Editing a minibinder against a Lactobacillaceae thioredoxin

A tyrosine stood out from a helix of the target, a thioredoxin from Lactobacillaceae, with an arginine and further tyrosines just beyond it. Such a surface offers aromatic rings to pack against, along with hydroxyls and a positive charge for polar partners. Every structure and outcome here came from computational prediction, and none was measured experimentally.

Target sequence: MKGGVHMAVLEVTDQNFADETGTGLTVTNFHATWCGSCQMMTPIISKLAEEMNGTVKFANMDMDQNPYVARYYGIKSLPTMLVRRDGKVVKIIVGVRSVSRLRAEIKQLE

Starting binder, 83 residues: MKIKSKFGVEIDVSGFSRREVRRKERLVERAARKYPDDTVEDIDFFRNGEDLPAIATLRAPDGTKHVFVIKIRGEDAEIIRIE

Backbone model:
């Protein structure tokens, strides 16, 4: 029990994406209001962010409000998790993933 | 509809006036001056609502990429590093 502190997964923007996710192993979950299935990923991302705190940084990014990073990486389908190590793409995970499946995919990249 | 930019890369300029293209190119030049040894590898022009953005990819001699968004709205322009 962490004393009741719930750390929300950071919602990043085009302006801070590089600074917030440019170091270490990071997972950026792209979402948008037009994406009905994206809601399924919110609790999954939050759970893994807690489990992997200190080893993997998780962030959420709304691609309607922040279209430029998504454009650069060619994000066309949602949800999509962009996995980067020190700013370099190591995996793009398209579509909804269960907690166990996403955990396994990320562990392979550690 | 593609032109060869002053940086030697082809850019699709469909849907932009000559004035808009020149303005975007000048802003890419400004971003590139921060990394004078980098080569401009790619330039992507597009529209997003009221914005006239460009994304420029620069490549350092050691292979590192520097990626900038050039955002133009009216008379204002902003250069944001995204990689």

In the starting model, binder strands 3 to 5 lay against the target's Tyr68, Arg71 and Tyr72. Strand 6 reached the target's Val69, Tyr72 and Tyr73, as well as Gln15 in a loop and Asp19 in a neighboring helix. Each mutant was made from, and compared with, the best design so far, called the reference.

Alanine in place of the binder's Glu83, at the end of strand 6, was computed to be favorable. The glutamate had hydrogen-bonded to the target's Tyr72 and Tyr73 and rested against Tyr72, whereas alanine only grazed them and Ala18. Lost contacts do not explain a gain, though holding a flexible, charged side chain there may have cost more than it returned. This mutant became the reference.

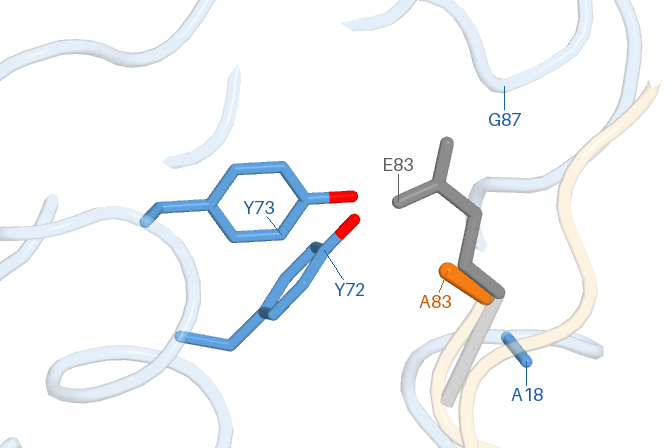
Alanine in place of Glu83 near target Ala18, Tyr72 and Tyr73, with the old side chain gray, the new one orange and target residues blue. These views use one predicted model apiece and draw its polar contacts as dashes; some don't hold up in repeat predictions, and the text doesn't count them.

With glutamine in place of Asn48 on strand 3 and alanine in place of Pro53 on strand 4, the modelled interface improved greatly. Asparagine had hardly reached the target's Pro67 and Tyr68, but the longer glutamine lay against both. Alanine kept proline's contact with Tyr68 and supplied a backbone NH, which generally suits a strand. Either edit could have been responsible, and both were carried forward.

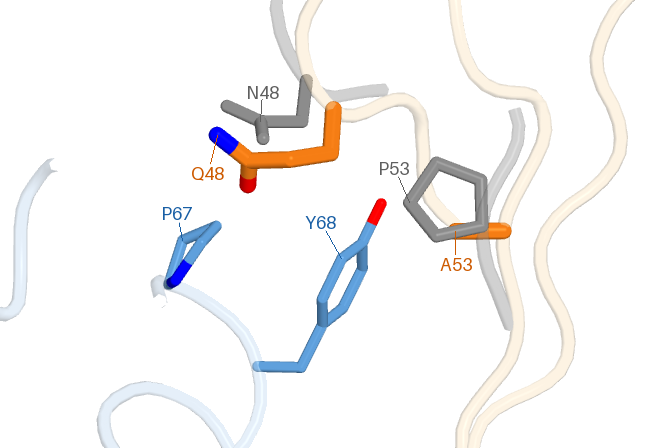
Glutamine in place of Asn48 and alanine in place of Pro53, with target Pro67 and Tyr68.

Leucine in place of Phe46, serine in place of Gln48, leucine in place of Ile55 and methionine in place of Ile82 had a strongly negative predicted effect. No reliable binding arrangement emerged. The original residues, on strands 3, 4 and 6, had together covered the target's Pro67, Tyr68, Val69, Arg71 and Tyr72, so the disruption could not be traced to one position.

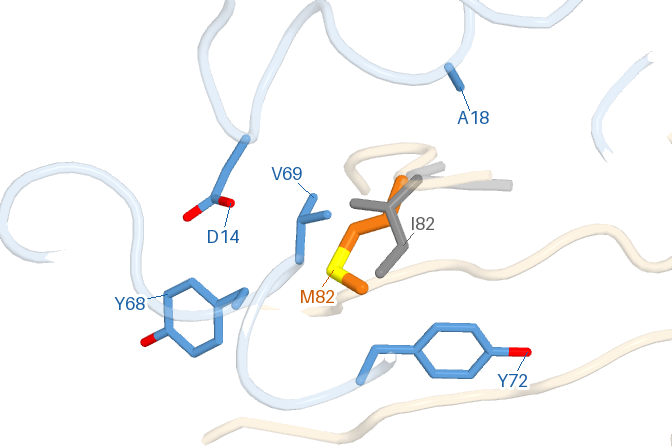
Methionine in place of Ile82, with target Ala18, Tyr68, Val69 and Tyr72.

The modelled interaction got much weaker with threonine in place of Phe46 and arginine in place of the binder's Lys71, on strand 5. Threonine still touched the target's Arg71 and added a hydrogen bond to it, but gave up the phenyl ring's contact with Tyr68. The new arginine leaned on Tyr68 as lysine had, while binder Asp51 lost its hydrogen bond to that tyrosine. Removing the ring was a plausible, unproven cause.

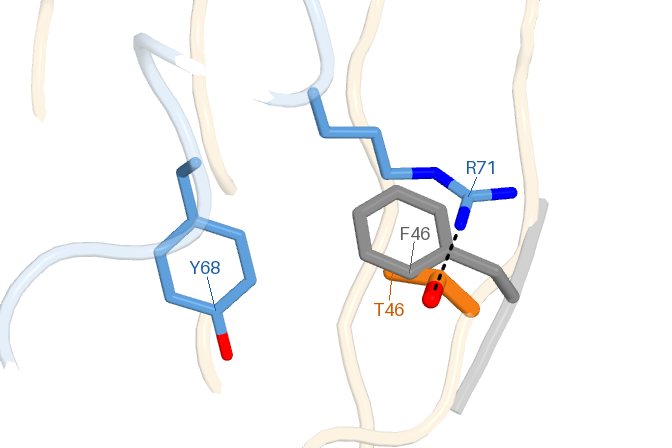
Threonine in place of Phe46, with target Tyr68 and Arg71.

Valine in place of Ile11, arginine in place of Lys24, leucine in place of Lys34 and lysine in place of Asp76 were together computed to be favorable. These binder positions, on strand 2, helix 1 and strand 6, had no lasting contact with the target before or after. The interface therefore offered no explanation, although an effect on the binder's own fold was possible. All four edits entered the reference.

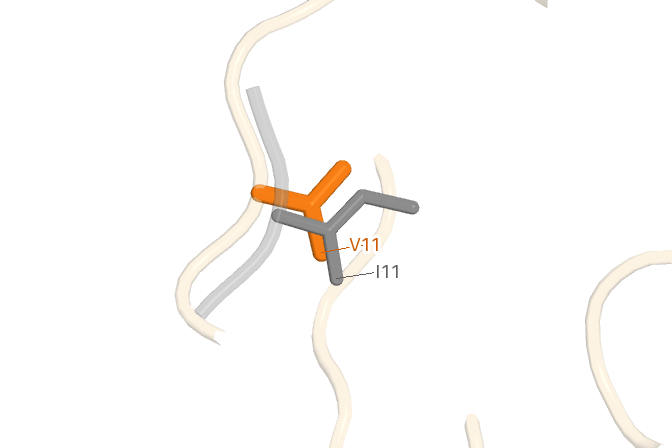
Valine in place of Ile11, with no target residue near enough to be drawn.

Isoleucine in place of Thr57, on strand 4, and tryptophan in place of the binder's Lys71 made the modelled interface deteriorate sharply. Isoleucine settled against the target's Tyr72, which threonine had only brushed, and tryptophan kept lysine's contact with Tyr68. These contacts did not account for the loss, but added hydrophobic bulk was evidently no guarantee of a better prediction.

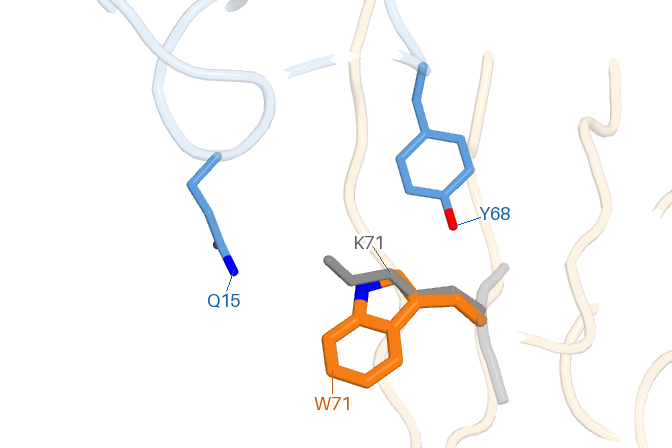
Tryptophan in place of binder Lys71, with target Gln15 and Tyr68.

For valine in place of Ile55, the predicted effect was negative. From strand 4, isoleucine had rested against the target's Arg71 and Tyr72. Valine, one carbon smaller, lost the arginine and scarcely met the tyrosine. Since this edit stood alone, it suggested that isoleucine's reach was needed to fill the space beside those side chains.

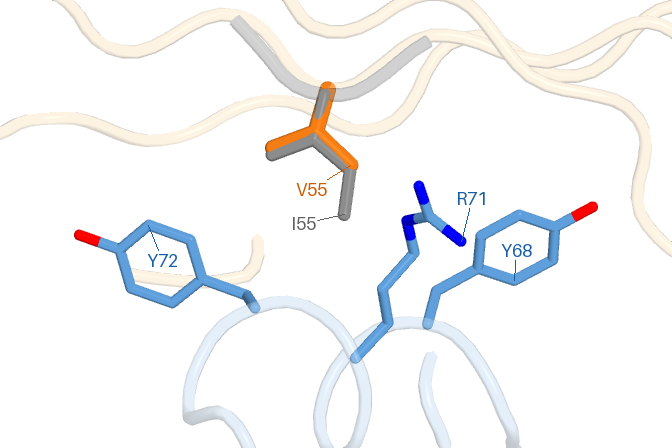
Valine in place of Ile55, with target Tyr68, Arg71 and Tyr72.

A mutant with glutamate in place of Asp44, valine in place of Phe46, asparagine in place of Gln48 and glutamate in place of Ala53 was computed to be highly unfavorable. The edited strand 3 residues all let go of the target, including the salt bridge from Asp44 to Arg71. Glu53 formed its own salt bridge to Arg71 and a hydrogen bond to Tyr68, and binder Ile82 gained contact with Tyr68. However, binder Asp51 and Ile55 lost their contacts, and the new interactions apparently could not replace so much packing.

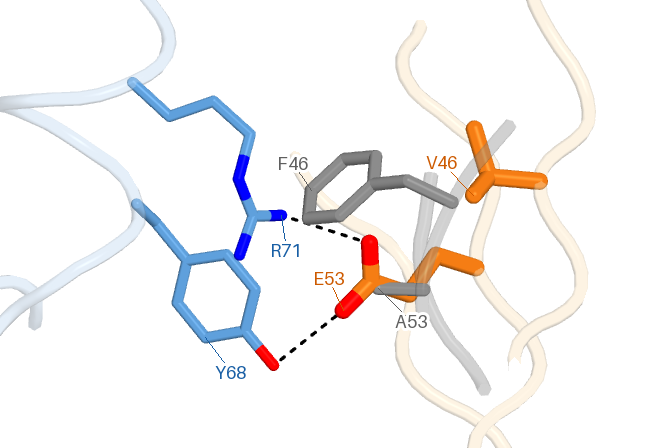
Glutamate in place of Ala53 and valine in place of Phe46, with target Tyr68 and Arg71.

Glutamate in place of Asp44, tryptophan in place of Phe46, arginine in place of Lys65 and serine in place of Ile82 left the modelled interaction far weaker. The binder could no longer be placed with confidence. Lys65, on strand 5, had only skimmed the target's Tyr72, so the others were likelier causes: they had held Arg71, Tyr68, Val69 and Tyr72.

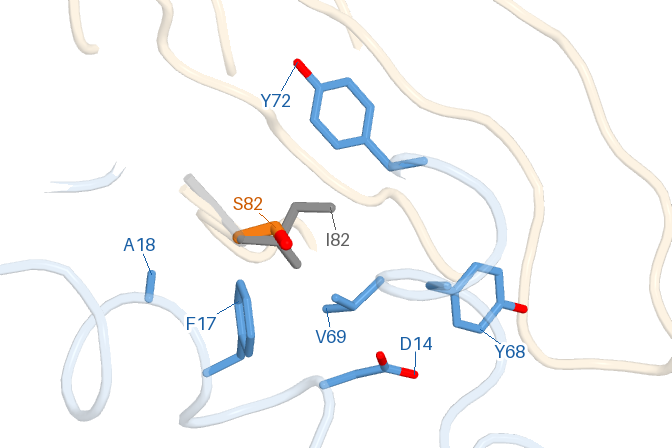
Serine in place of Ile82, laid onto the earlier design's pose, with target Ala18, Val69 and Tyr72.

Serine in place of Glu78 and leucine in place of Ile80, both on strand 6, left the modelled interface about as good as before. Serine dropped a faint contact with the target's Gln15, while leucine kept isoleucine's contact with Gln15 and added Asp14. This edge of the site seemed tolerant, but the reference was retained.

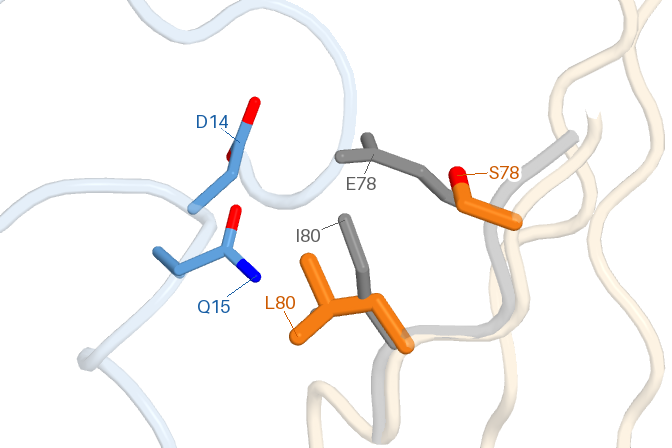
Leucine in place of Ile80 and serine in place of Glu78, with target Asp14 and Gln15.

Valine in place of Ile82 was computed to be unfavorable. Isoleucine had spanned the target's Val69 and Tyr72, and the shorter valine held only Val69. As at position 55, trimming a carbon loosened contact with Tyr72, suggesting that hydrophobic character needed sufficient length to go with it.

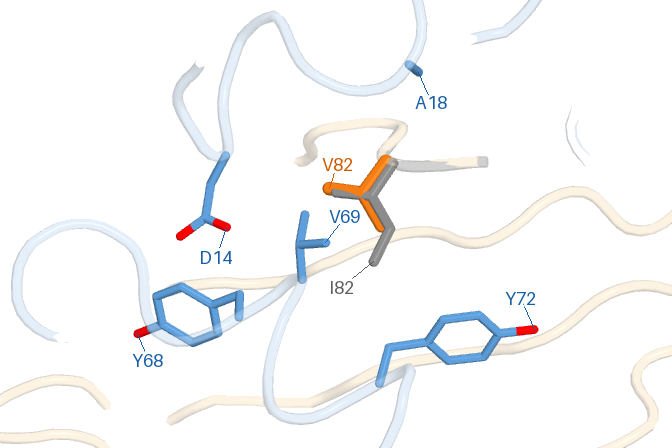
Valine in place of Ile82, with target Ala18, Val69 and Tyr72.

The predicted effect of tyrosine in place of the binder's Val69, on strand 5, with serine in place of Glu78, was strongly negative. The tyrosine kept valine's contact with the target's Tyr68, reached Asp14 and hydrogen-bonded to Gln15, which Ser78 no longer touched. Binder Ile55 gained contact with Tyr68, and Asp51 lost its bond to it. Since Ser78 had been tolerated in another pairing, the large ring was the likelier cause, perhaps by disturbing the fit around Tyr68.

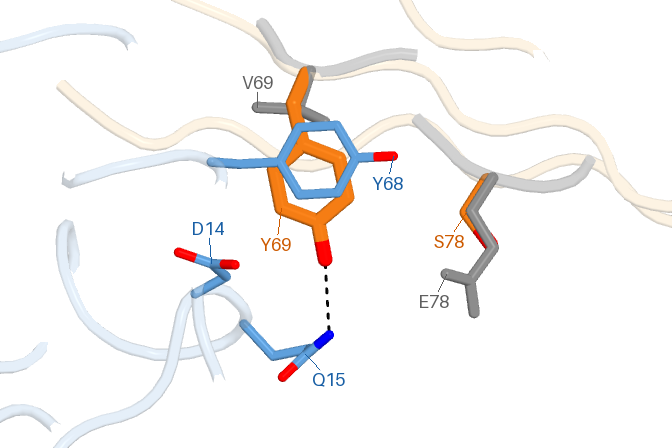
Tyrosine in place of binder Val69 and serine in place of Glu78, with target Asp14, Gln15 and Tyr68.

With glutamate in place of Asp44, arginine in place of Ile55, threonine in place of Ile80 and glutamate in place of Arg81, the modelled interface deteriorated badly. Glu44 preserved the salt bridge to the target's Arg71, and Thr80 still met Gln15. Arg55 kept Tyr72 but lost Arg71, and Glu81, on strand 6, lost the salt bridge to Asp19. Both of these edits put like charges near each other, which may have contributed.

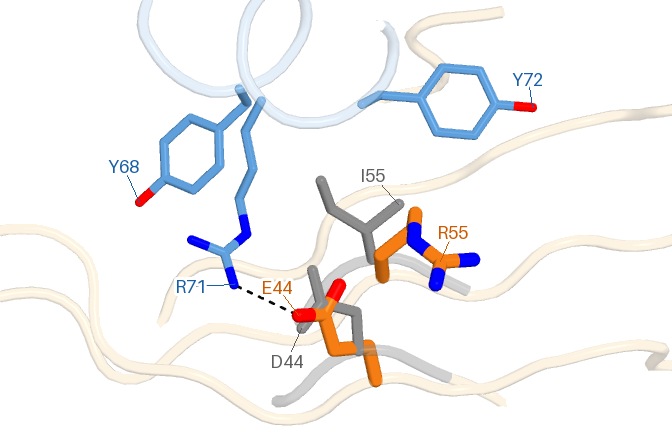
Arginine in place of Ile55 and glutamate in place of Asp44, with target Tyr68, Arg71 and Tyr72.

Threonine in place of Asp51, on strand 4, was computed to be roughly neutral. Aspartate's hydrogen bond to the target's Tyr68 gave way to a glancing contact. That bond thus appeared dispensable, and its loss alone was unlikely to explain earlier setbacks. The reference kept aspartate.

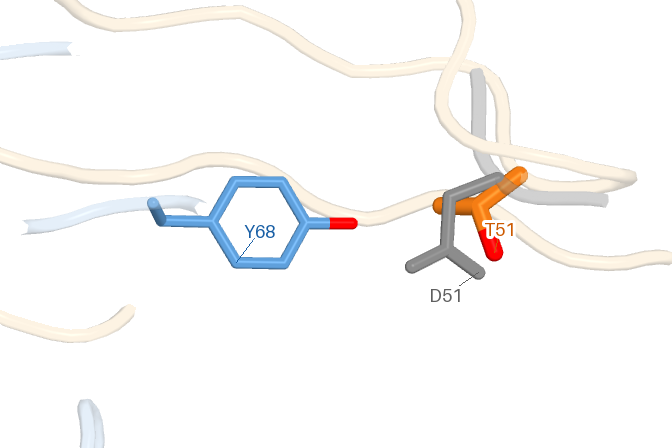
Threonine in place of Asp51, with target Tyr68.

Leucine in place of each of the binder's Val67, Ile80 and Ile82, with glycine in place of its Arg73, made the modelled interaction much weaker. On strand 5, Leu67 still met the target's Tyr72, and position 73 remained out of contact. Leu80 again added Asp14. Leu82 kept Val69 but traded Tyr72 for Asp14, Tyr68 and a backbone hydrogen bond with Ala18, while binder Asp51 and Ala53 lost Tyr68. The binder may have shifted, or glycine may have loosened its strand.

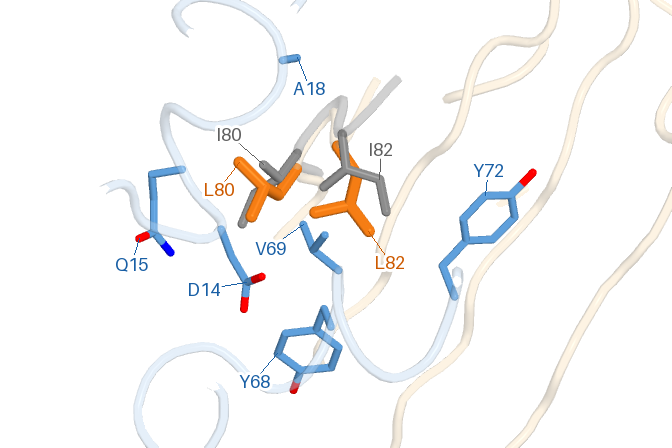
Leucine in place of Ile82 and of Ile80, with target Asp14, Ala18, Tyr68, Val69 and Tyr72.

Isoleucine in place of Phe46, glutamate in place of both Gln48 and Asp51, and threonine in place of Ala83 were computed to be very unfavorable. Ile46 and Glu48 kept their predecessors' partners, Glu51 both bonded to and lay against the target's Tyr68, and Thr83 gained a hydrogen bond to its Arg84. Nothing in these contacts explained the decline, though the ring at position 46 was again missing.

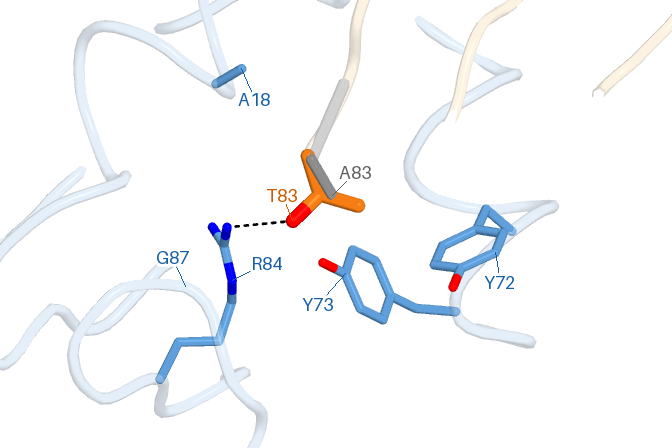
Threonine in place of Ala83, with target Ala18, Tyr72, Tyr73 and Arg84.

The modelled interaction got weaker with isoleucine in place of the binder's Val67 and leucine in place of Arg81. Isoleucine stayed against the target's Tyr72, but leucine could not form the salt bridge to Asp19 and merely brushed Asp14 and Ala18. The missing charge pair was the more apparent explanation, although it was not tested alone.

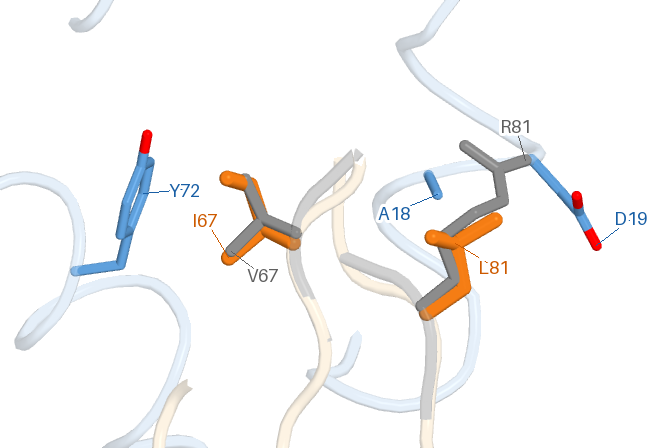
Leucine in place of Arg81 and isoleucine in place of Val67, with target Ala18, Asp19 and Tyr72.

Glycine in place of Ile82 had a severely negative predicted effect. With no side chain to cover the target's Val69 and Tyr72, and a more flexible backbone, the binder found no dependable position. This single edit marked Ile82 as a likely anchor.

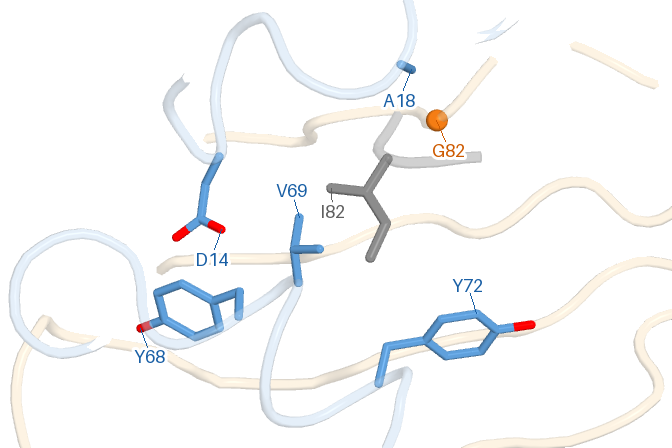
Glycine in place of Ile82, laid onto the earlier design's pose, with target Ala18, Val69 and Tyr72.

Tyrosine in place of Glu78 and arginine in place of Ile82 caused the modelled interface to deteriorate drastically, leaving no trustworthy complex. Glu78 had made only marginal contact with the target's Gln15. A charged group at the nonpolar patch by Val69 and Tyr72 was the more probable cause, though the edits were not separated.

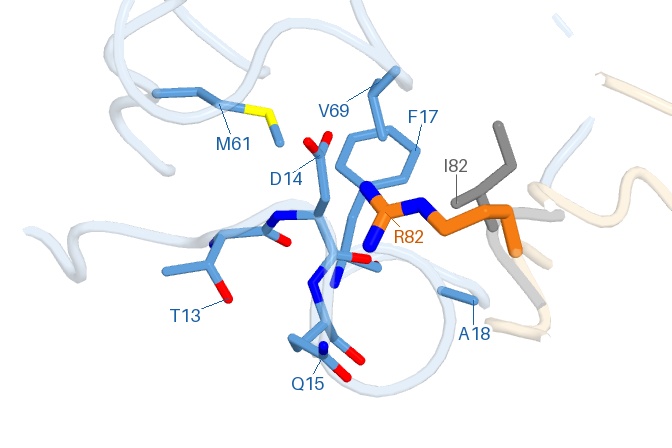
Arginine in place of Ile82, laid onto the earlier design's pose, with target Asp14, Phe17, Ala18 and Val69.

The best design overall carried Val11, Arg24, Leu34, Gln48, Ala53, Lys76 and Ala83. Its interface was modelled with confidence and computed to be far more favorable than the starting one.

Final binder: MKIKSKFGVEVDVSGFSRREVRRRERLVERAARLYPDDTVEDIDFFRQGEDLAAIATLRAPDGTKHVFVIKIRGEKAEIIRIA

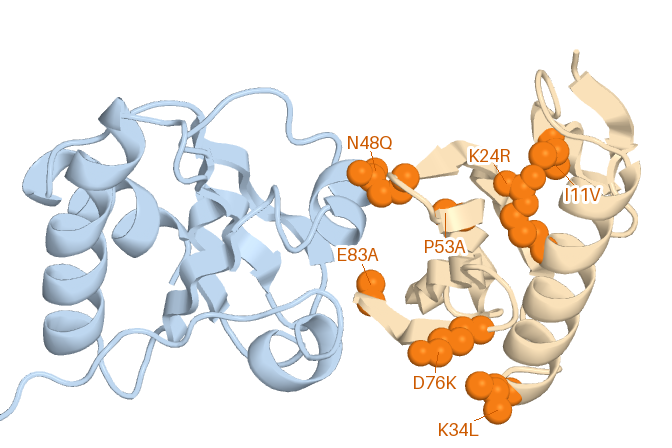
The final complex, with the target pale blue, the binder pale orange and side chains that differ from the start as orange spheres.

The predictions favored close, well-sized packing along the target helix bearing Tyr68, Arg71 and Tyr72. The clearest preferences were for isoleucine at binder position 82, spanning target Val69 and Tyr72, and at 55, spanning Arg71 and Tyr72. Around Tyr68, they favored Gln48 with Ala53 and, on evidence from combined edits only, an aromatic Phe46, a compact Val69 and Lys71. The best design also paired binder Asp44 with target Arg71 and binder Arg81 with target Asp19, although neither salt bridge was tested in isolation. Alanine was preferred to glutamate at 83, while positions 51, 78 and 80 tolerated the modest changes described. The predictions argued against shortening either key isoleucine and, less directly, against charges at those positions, large rings at binder positions 69 and 71, and trading packing for extra hydrogen bonds.